# Side-chain requirements at the interface between a minibinder and a periplasmic protein

## The starting complex

The starting design is a 68-residue minibinder whose two helices, preceded by an N-terminal loop, lie against a periplasmic protein from Gammaproteobacteria.

Target sequence: MKMKLMAAFLTAVCSFSASPISWACSYDGQFANPFSESYPGALDVAMATQQALNARTISELSKLEGEEGLRRASGWLQLLADEYSAELKGAYIYIVDNQLWSQLDTNNKLVIHSQPPEINKKVFLLTEVSLHSIVSKRLSWQEAEKLGLVWKS

Starting binder sequence: NMYDEMSPREQLRFLRRKRREYRRKIRELEARIAAGEASEALEAELERLRRMYSISEEFIREVREKLQ

Predicted complex (target, then binder):
């Protein structure tokens, strides 16, 4: 069975209502529900990310799974929050390719692996490679937004 | 990635739907700017949507070539 088949199911459910099944991220090692609701904008940011990779605007990122991958992403999210707190205040951050929710509260405290947001919350979507490109200073937040690599939903 | 699991014909349908969505949103923002709602934020969003429209056209061309 091709690994891509499971990713296709996640995209197919992006228009569905919220599911009662618990959300999981790929770093937990827990079984992800393939019928979990996707979030609006996830495919848009994936398309922009692939175009940027094709154009070599950003560089590919080696995959790192499990607890090590979560630690790496968490460190990058903390760097992002430290530098761009004004843009991220009170917002949720969704790393679409890892299905990882995080929240930066109004006191700039970062909560990794948060619950998904309720209605009417500010949400920023990006891929892990785009997160890395921003925190490594390849791109600024503003440049990433213009390229569609950060998507406000 | 649902997109990667689609057939080329399904990918084309999806991409054409996204292109229509981008065009609709672009027209809406252009109308708001013409009505006097211009701001740096609105113009930045419009520029981003125009880029997304262009990306969708690029991907549509690539998928069409696979269907020949």
């Amino acid at each position: 069975m091709k690994m891509k088949l499971m990713a296709a199911f996640l995209t197919a459910v992006c228009s569905f209502s919220a599911s009662p099944i618990s959300w999981a991220c790929s770093y937990d090692g827990q079984f992800a529900n393939p019928f979990s609701e996707s979030y609006p904008g996830a495919l848009d940011v994936a398309m922009a990310t692939q175009q940027a990779l094709n154009a070599r605007t950003i560089s590919e990122l080696s995959k790192l799974e499990g607890e090590e991958g979560l630690r790496r992403a968490s460190g990058w999210l903390q760097l992002l929050a430290d530098e761009y707190s004004a843009e991220l205040k009170g917002a949720y951050i969704y790393i679409v390719d890892n299905q990882l929710w995080s929240q930066l509260d109004t006191n700039n405290k970062l909560v990794i692996h948060s619950q998904p947001p309720e209605i009417n919350k500010k949400v920023f979507l990006l891929t892990e490679v785009s997160l890395h490109s921003i925190v490594s200073k390849r791109l600024s937040w503003q440049e990433a937004e213009k390229l569609g690599l950060v998507w406000k939903s | 990635n649902m997109y990667d699991e689609m057939s080329p014909r399904e990918q084309l349908r999806f991409l054409r739907r996204k292109r229509r969505e981008y065009r609709r949103k672009i027209r809406e923002l252009e109308a708001r700017i013409a009505a006097g709602e211009a701001s740096e934020a609105l113009e930045a969003e419009l520029e981003r949507l125009r880029r997304m429209y262009s990306i969708s056209e690029e991907f549509i061309r690539e998928v069409r070539e696979k269907l020949q």

All structures and binding effects described here are computed, and however plausible, they remain predictions.

From binder helix 1, Phe14 and Leu15 rest on target Leu43 and Met47, while Lys18 and Tyr22 engage target Asp44. From helix 2, Met52, Ile55 and Phe59 cover the target helix between Asp44 and Gln51, and Arg48, Arg51 and Met52 reach target Leu147 and Trp151. Each mutant carries substitutions in the binder and is compared with the baseline, the best design up to that point.

## Around target Met47 and Asp44

The first mutant changes leucine 15 to glutamate and phenylalanine 59 to tyrosine. Both original residues touch target Met47, and Phe59 also meets Gln50 and Gln51. The change is predicted to hurt binding severely, and the mutant cannot be placed reliably on the target. A charge and a hydroxyl beside a nonpolar methionine may be costly to strip of water, although their effects cannot be separated.

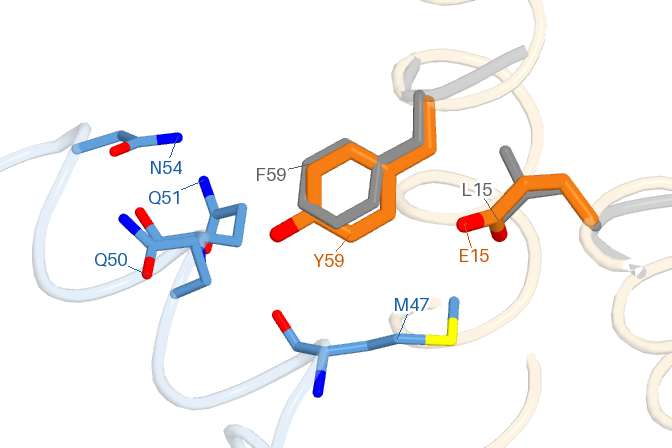
Leucine 15 to glutamate and phenylalanine 59 to tyrosine, laid onto the earlier pose near target Met47, Gln50 and Gln51, with old side chains gray, new ones orange and target residues blue. These views use one predicted model apiece and draw its polar contacts as dashes; a bond that most other predictions lack is treated as absent in the text.

The next mutant combines glutamate 5 to valine, lysine 18 to tyrosine, tyrosine 22 to arginine and phenylalanine 59 to tryptophan. Glu5 has no lasting contact, Lys18 forms a salt bridge and Tyr22 a hydrogen bond with target Asp44, and Phe59 covers the Met47 patch. Predicted affinity comes out even with the baseline, which is retained. In a shifted pose, Arg22 supplies the salt bridge and Tyr18 the hydrogen bond, with its ring against target Leu43 and Met47. Trp59 keeps the partners of Phe59, Val5 reaches target Phe35, and binder Met2 and Tyr3 find target Ala46 and Gln50. The exchange of roles plausibly preserves what Asp44 needs.

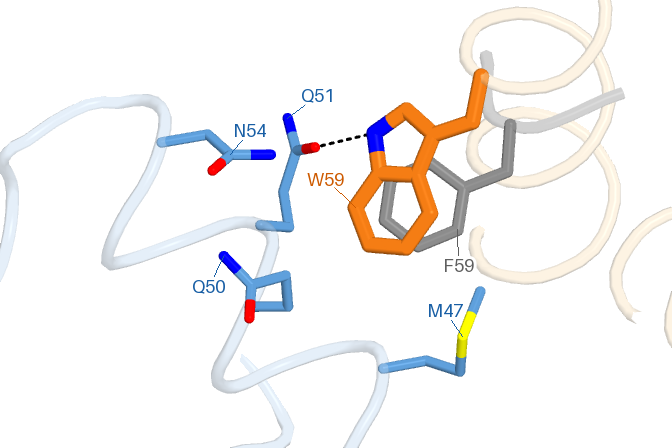
Phenylalanine 59 to tryptophan, with target Met47, Gln50, Gln51 and Asn54.

Another mutant takes glutamate 5 to lysine and methionine 52 to glycine. Glu5 is unengaged, whereas Met52 lies against target Asp44, Ala48 and Trp151. The modelled interface is plausibly less stable, and no dependable pose emerges. Glycine removes a bridging side chain and tends to weaken helices, which makes it the likelier cause, though the lysine may contribute.

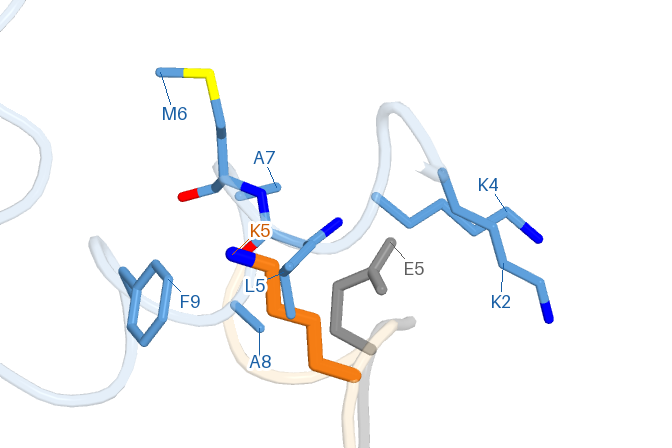
Glutamate 5 to lysine, laid onto the earlier pose, with target Lys2 and Lys4 through Phe9.

Lysine 18 to glutamate, made alone, reverses the charge that pairs with target Asp44. The change is expected to hurt binding, and the binder's position becomes uncertain. Two neighboring carboxylates probably repel, and this time no arginine at position 22 compensates. The starting design remains the baseline.

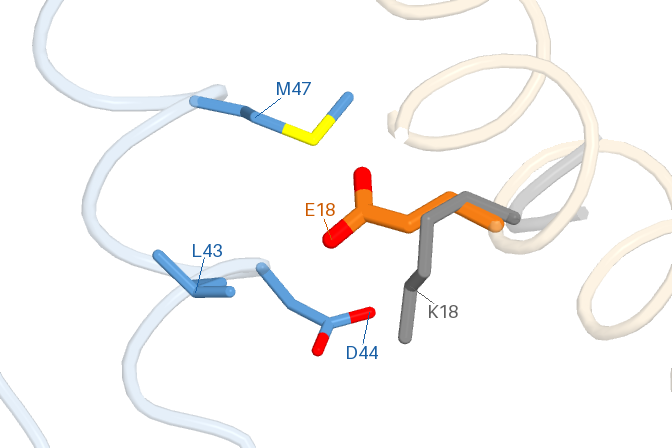
Lysine 18 to glutamate, laid onto the earlier pose, with target Leu43, Asp44 and Met47.

## The flanks and center of the site

Glutamate 5 to phenylalanine is paired with arginine 51 to histidine, replacing a free loop residue and one that leans on target Leu147. The computed affinity of this mutant comes out far ahead, and it becomes the baseline. The pose shifts, Phe5 settles against target Pro34, and His51 adds a hydrogen bond to the backbone of Leu147 while still resting on that residue. Aromatic rings pair well with proline, and histidine is a less flexible hydrogen-bonding partner than arginine, so either substitution could account for the gain.

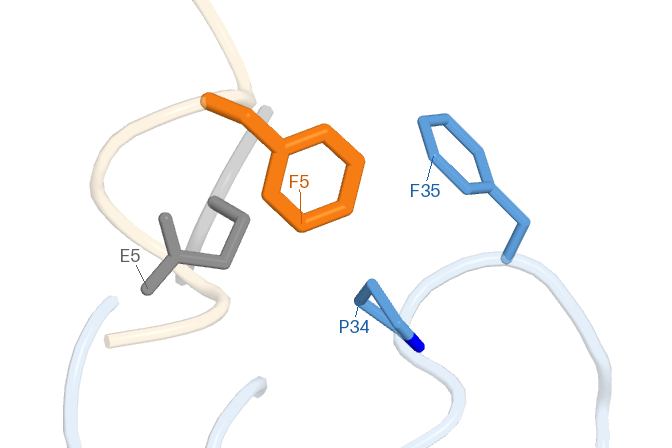
Glutamate 5 to phenylalanine, with the old binder laid onto the new pose beside target Pro34 and Phe35.

The following mutant changes leucine 15 to tyrosine, glutamate 47 to serine, glutamate 62 to arginine and lysine 66 to leucine. Leu15 contacts target Met47, Glu47 grazes target Lys146, and the other two make no lasting contact. The predicted interface is plausibly much less stable, so the mutant is set aside. Tyr15 reaches target Leu43 as well as Met47, Arg62 brushes Phe35, and Ser47 and Leu66 are unengaged. However, the binder moves and His51 loses its backbone hydrogen bond, which may outweigh the added contact.

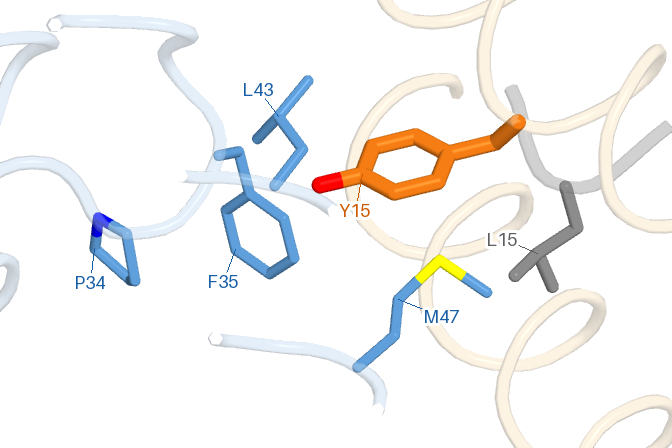
Leucine 15 to tyrosine, with target Pro34, Phe35, Leu43 and Met47.

Phenylalanine 14 to valine shrinks a side chain that now contacts target Leu43 and Met47. The change is predicted to help binding and is carried forward. Val14 only skims Leu43, but in the adjusted pose binder Lys18 gains contact with Leu43 and a salt bridge to target Glu37. The large ring may have kept helix 1 from seating well.

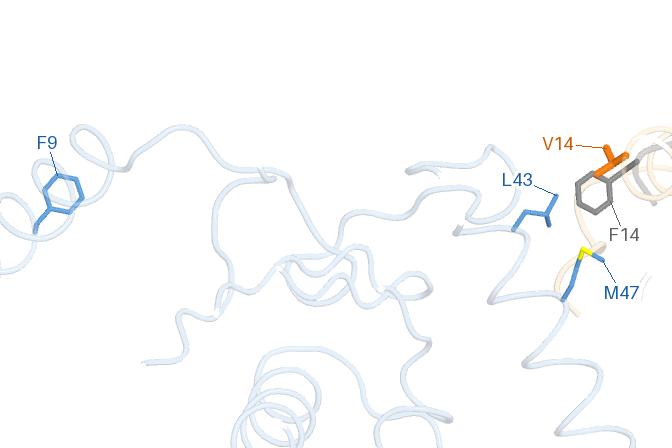
Phenylalanine 14 to valine, with target Phe9, Leu43 and Met47.

Isoleucine 55 to histidine alters a residue nestled among target Met47, Ala48 and Gln51. Against the baseline, expected affinity comes out far behind. His55 retains only Gln51, the pose shifts, and binder His51 loses its hold on target Leu147 entirely. A flat, polar ring seems a poor substitute for a branched aliphatic group here, and Ile55 stays.

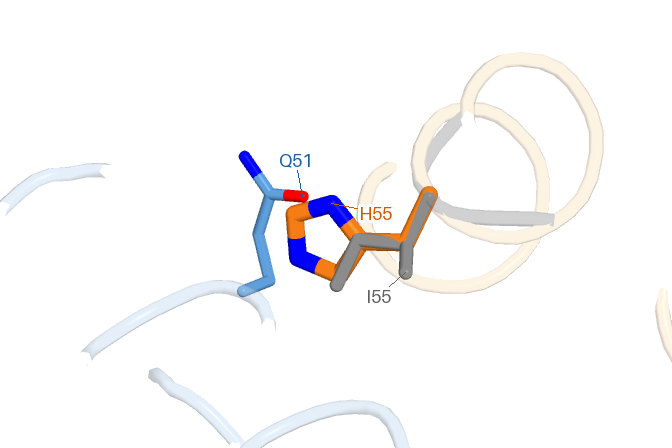
Isoleucine 55 to histidine, with the old binder laid onto the new pose beside target Gln51.

A broader mutant combines lysine 18 to histidine, tyrosine 22 to valine, arginine 48 to lysine and methionine 52 to phenylalanine. Lys18 engages target Glu37, Leu43 and Asp44, Tyr22 bonds to Asp44, Arg48 lies on Gly148 and Trp151, and Met52 spans Asp44, Ala48 and Trp151. The computed interface is plausibly far less stable, with no well-defined pose. Replacing both polar partners of Asp44 is a likely cause, but a rigid ring at position 52 could also interfere.

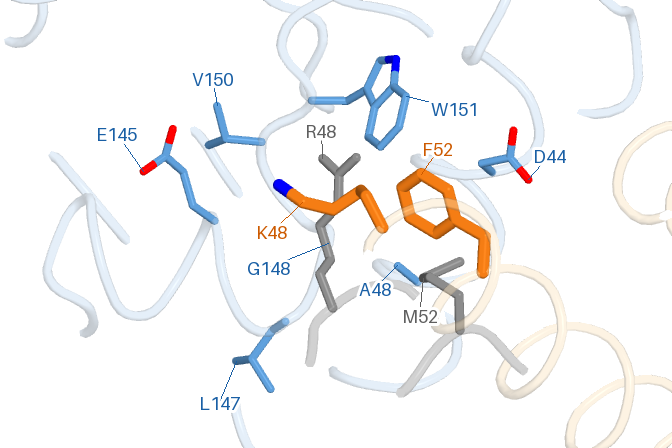
Methionine 52 to phenylalanine and arginine 48 to lysine, with target residues including Asp44, Ala48, Gly148 and Trp151.

## The N-terminal loop and the helical faces

The next substitutions are methionine 2 to leucine, tyrosine 3 to phenylalanine, leucine 15 to phenylalanine and arginine 48 to lysine. In the baseline, Met2 and Tyr3 have no stable contacts, Leu15 touches target Met47, and Arg48 touches Gly148 and Trp151. The change is predicted to help binding, and all four enter the baseline.

As the pose shifts, Leu2 lies against target Phe35, Ala46, Thr49 and Gln50, and its backbone hydrogen-bonds to Gln50. Phe3 covers target Leu43, Ala46, Met47 and Gln50. Phe15 keeps Met47 and Lys48 keeps Trp151, while binder Phe5 gains Phe35, Val14 closes on Leu43, and Lys18 releases Glu37. Burial of nonpolar surface by the loop is an attractive explanation, although no substitution is isolated.

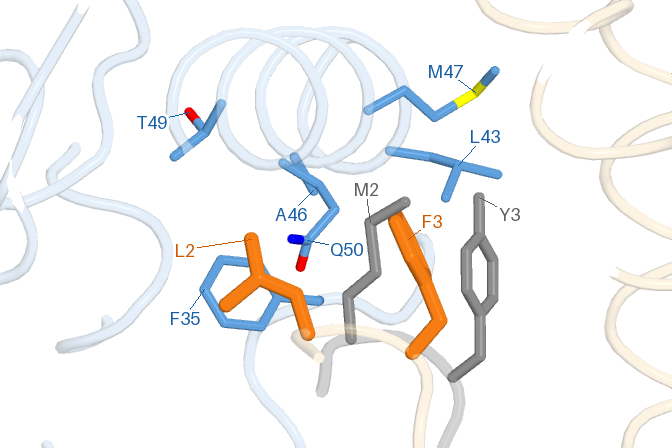
Methionine 2 to leucine and tyrosine 3 to phenylalanine, with target Phe35, Leu43, Ala46, Met47, Thr49 and Gln50.

Leucine 2 to isoleucine and phenylalanine 3 to methionine vary those loop contacts, together with glutamate 47 to serine, at an unengaged position, and lysine 48 to alanine, at the contact with target Trp151. Modelled affinity comes out even, leaving the baseline unchanged. Ile2 loses target Ala46 but keeps the backbone bond, and Met3 loses Gln50, which binder Asn1 now contacts. Ala48 touches target Lys146, and Ser47 remains free. The loop appears to accept more than one nonpolar shape.

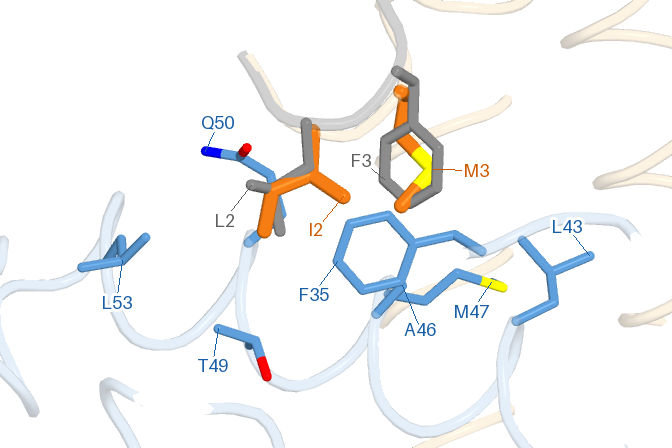
Leucine 2 to isoleucine and phenylalanine 3 to methionine, with target residues including Phe35, Ala46, Met47 and Gln50.

Lysine 18 to tyrosine, histidine 51 to tyrosine, methionine 52 to tyrosine and serine 56 to glutamate are then made together. The first three positions engage target Asp44, Leu147 and Trp151, respectively, among other partners, and Ser56 grazes Met47. The predicted interface is plausibly much less stable, and the mutant finds no reliable placement. Tyr18 was tolerated alongside Arg22, but here neither position offers Asp44 a positive charge. Crowding by the other rings, or a carboxylate near Met47, may add to the loss.

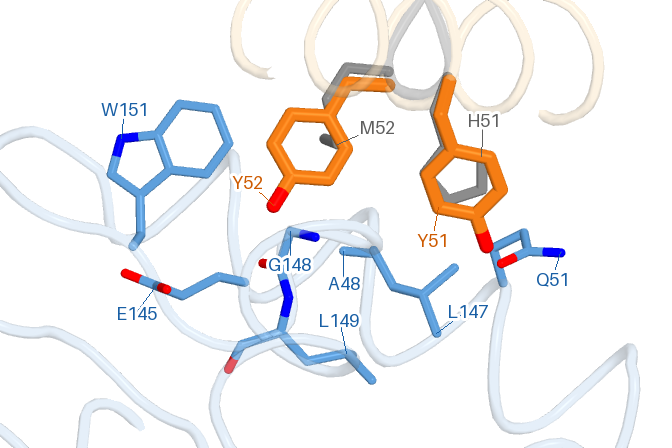
Methionine 52 to tyrosine and histidine 51 to tyrosine, laid onto the earlier pose, with target residues including Ala48, Leu147 and Trp151.

Arginine 17 to asparagine replaces a residue salt-bridged to target Glu37, and glutamate 58 to aspartate shortens an unengaged one. The change is predicted to be neutral for binding and is not adopted. Neither new residue holds a contact, suggesting that this salt bridge contributes little, as is common for ion pairs exposed to water.

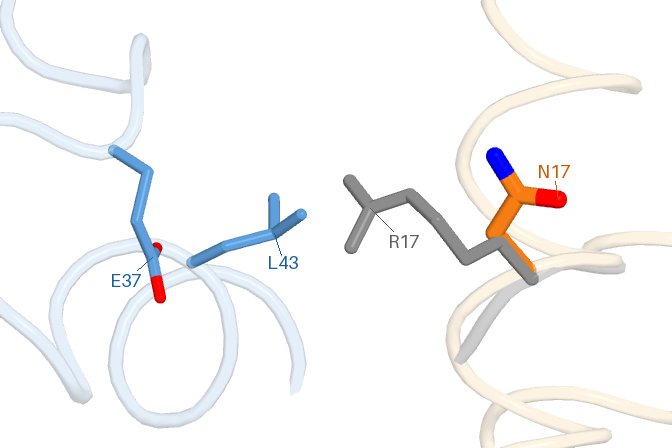
Arginine 17 to asparagine, with target Glu37 and Leu43.

Another mutant joins asparagine 1 to histidine, leucine 2 to tryptophan, lysine 18 to serine and methionine 52 to isoleucine. Asn1 skims target Gln50, Leu2 occupies the patch beside Phe35, Lys18 engages Leu43, Asp44 and Met47, and Met52 links Asp44 and Ala48 to Trp151. Computed affinity comes out far behind the baseline. His1 rests on target Gln50, and Trp2 extends to Leu53, Asp97 and Thr127. Yet Ser18 only brushes Asp44 and Met47, Ile52 retains just Trp151, and binder Arg17 loses Glu37. The wider loop contact apparently cannot repay the losses around Asp44.

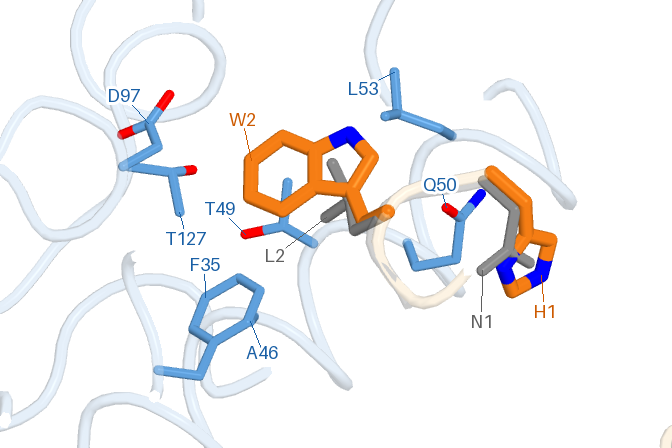
Leucine 2 to tryptophan and asparagine 1 to histidine, with target residues including Phe35, Gln50, Leu53, Asp97 and Thr127.

## The margins of helix 2

Glutamate 47 to threonine changes a binder residue with no persistent partner. The modelled interface is plausibly as stable as before, and the baseline stands. Thr47 is equally unengaged, so the charge here probably matters little.

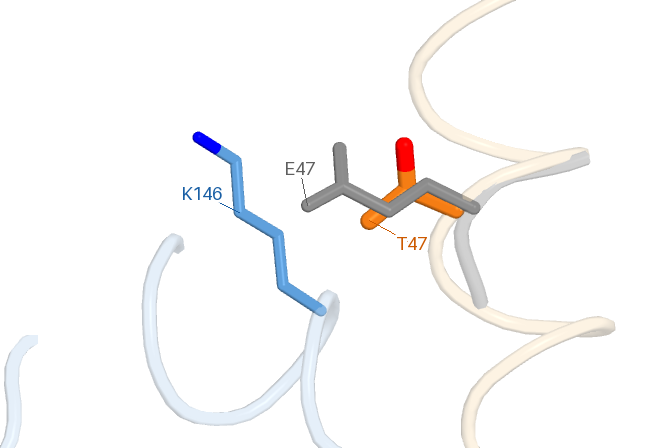
Glutamate 47 to threonine, with target Lys146.

Tyrosine 53 to phenylalanine removes a hydroxyl from another residue without steady target contact. The change is expected to be neutral for binding and is not kept. Phe53 likewise stays clear of the target, which would explain the indifference.

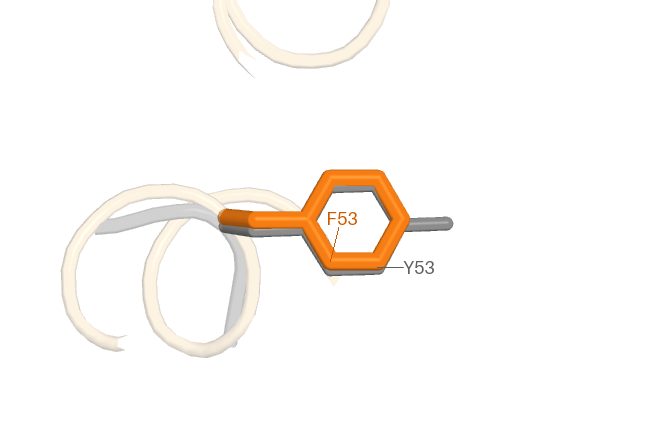
Tyrosine 53 to phenylalanine, with no target residue close enough to be drawn.

## The resulting design and the target's preferences

The best design carries Leu2, Phe3, Phe5, Val14, Phe15, Lys48 and His51 in place of the starting residues. It is predicted to bind far better than the starting design, with a confidently modelled interface.

Final binder sequence: NLFDFMSPREQLRVFRRKRREYRRKIRELEARIAAGEASEALEAELEKLRHMYSISEEFIREVREKLQ

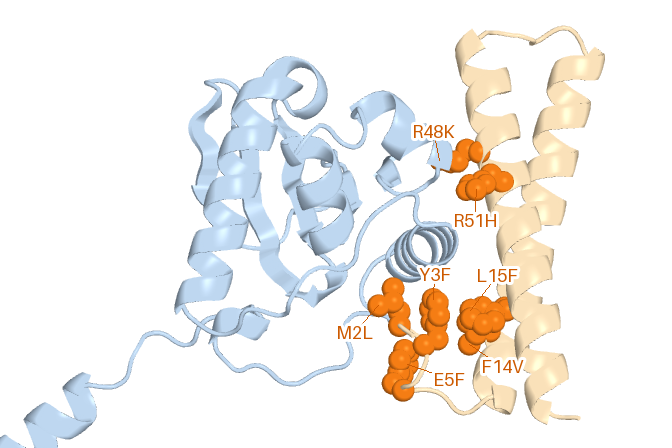
The whole final complex, with the target pale blue, the binder pale orange and side chains that differ from the start as orange spheres.

The predictions favor nonpolar cover for the target surface around Phe35, Leu43, Ala46 and Met47. In the binder, this means hydrophobic loop residues at 2, 3 and 5, valine rather than a bulky ring at 14, phenylalanine or leucine at 15, isoleucine at 55 and an aromatic ring at 59. Target Asp44 is best served by a cation and a hydrogen-bond donor, supplied by Lys18 and Tyr22. On the far flank, the preferred designs use His51 to bond to the backbone of target Leu147 and Met52 to bridge Ala48 and Trp151. Binder positions 17, 47, 48, 53 and 58 appear more permissive.

The predictions argue most directly against an acid at 18 and histidine at 55. They also disfavor glutamate or tyrosine at 15 and any replacement of Met52 tried here, although these occur only alongside other substitutions. Added contacts at the edge seem unlikely to pay if they come at the expense of the hold on target Asp44 or Leu147.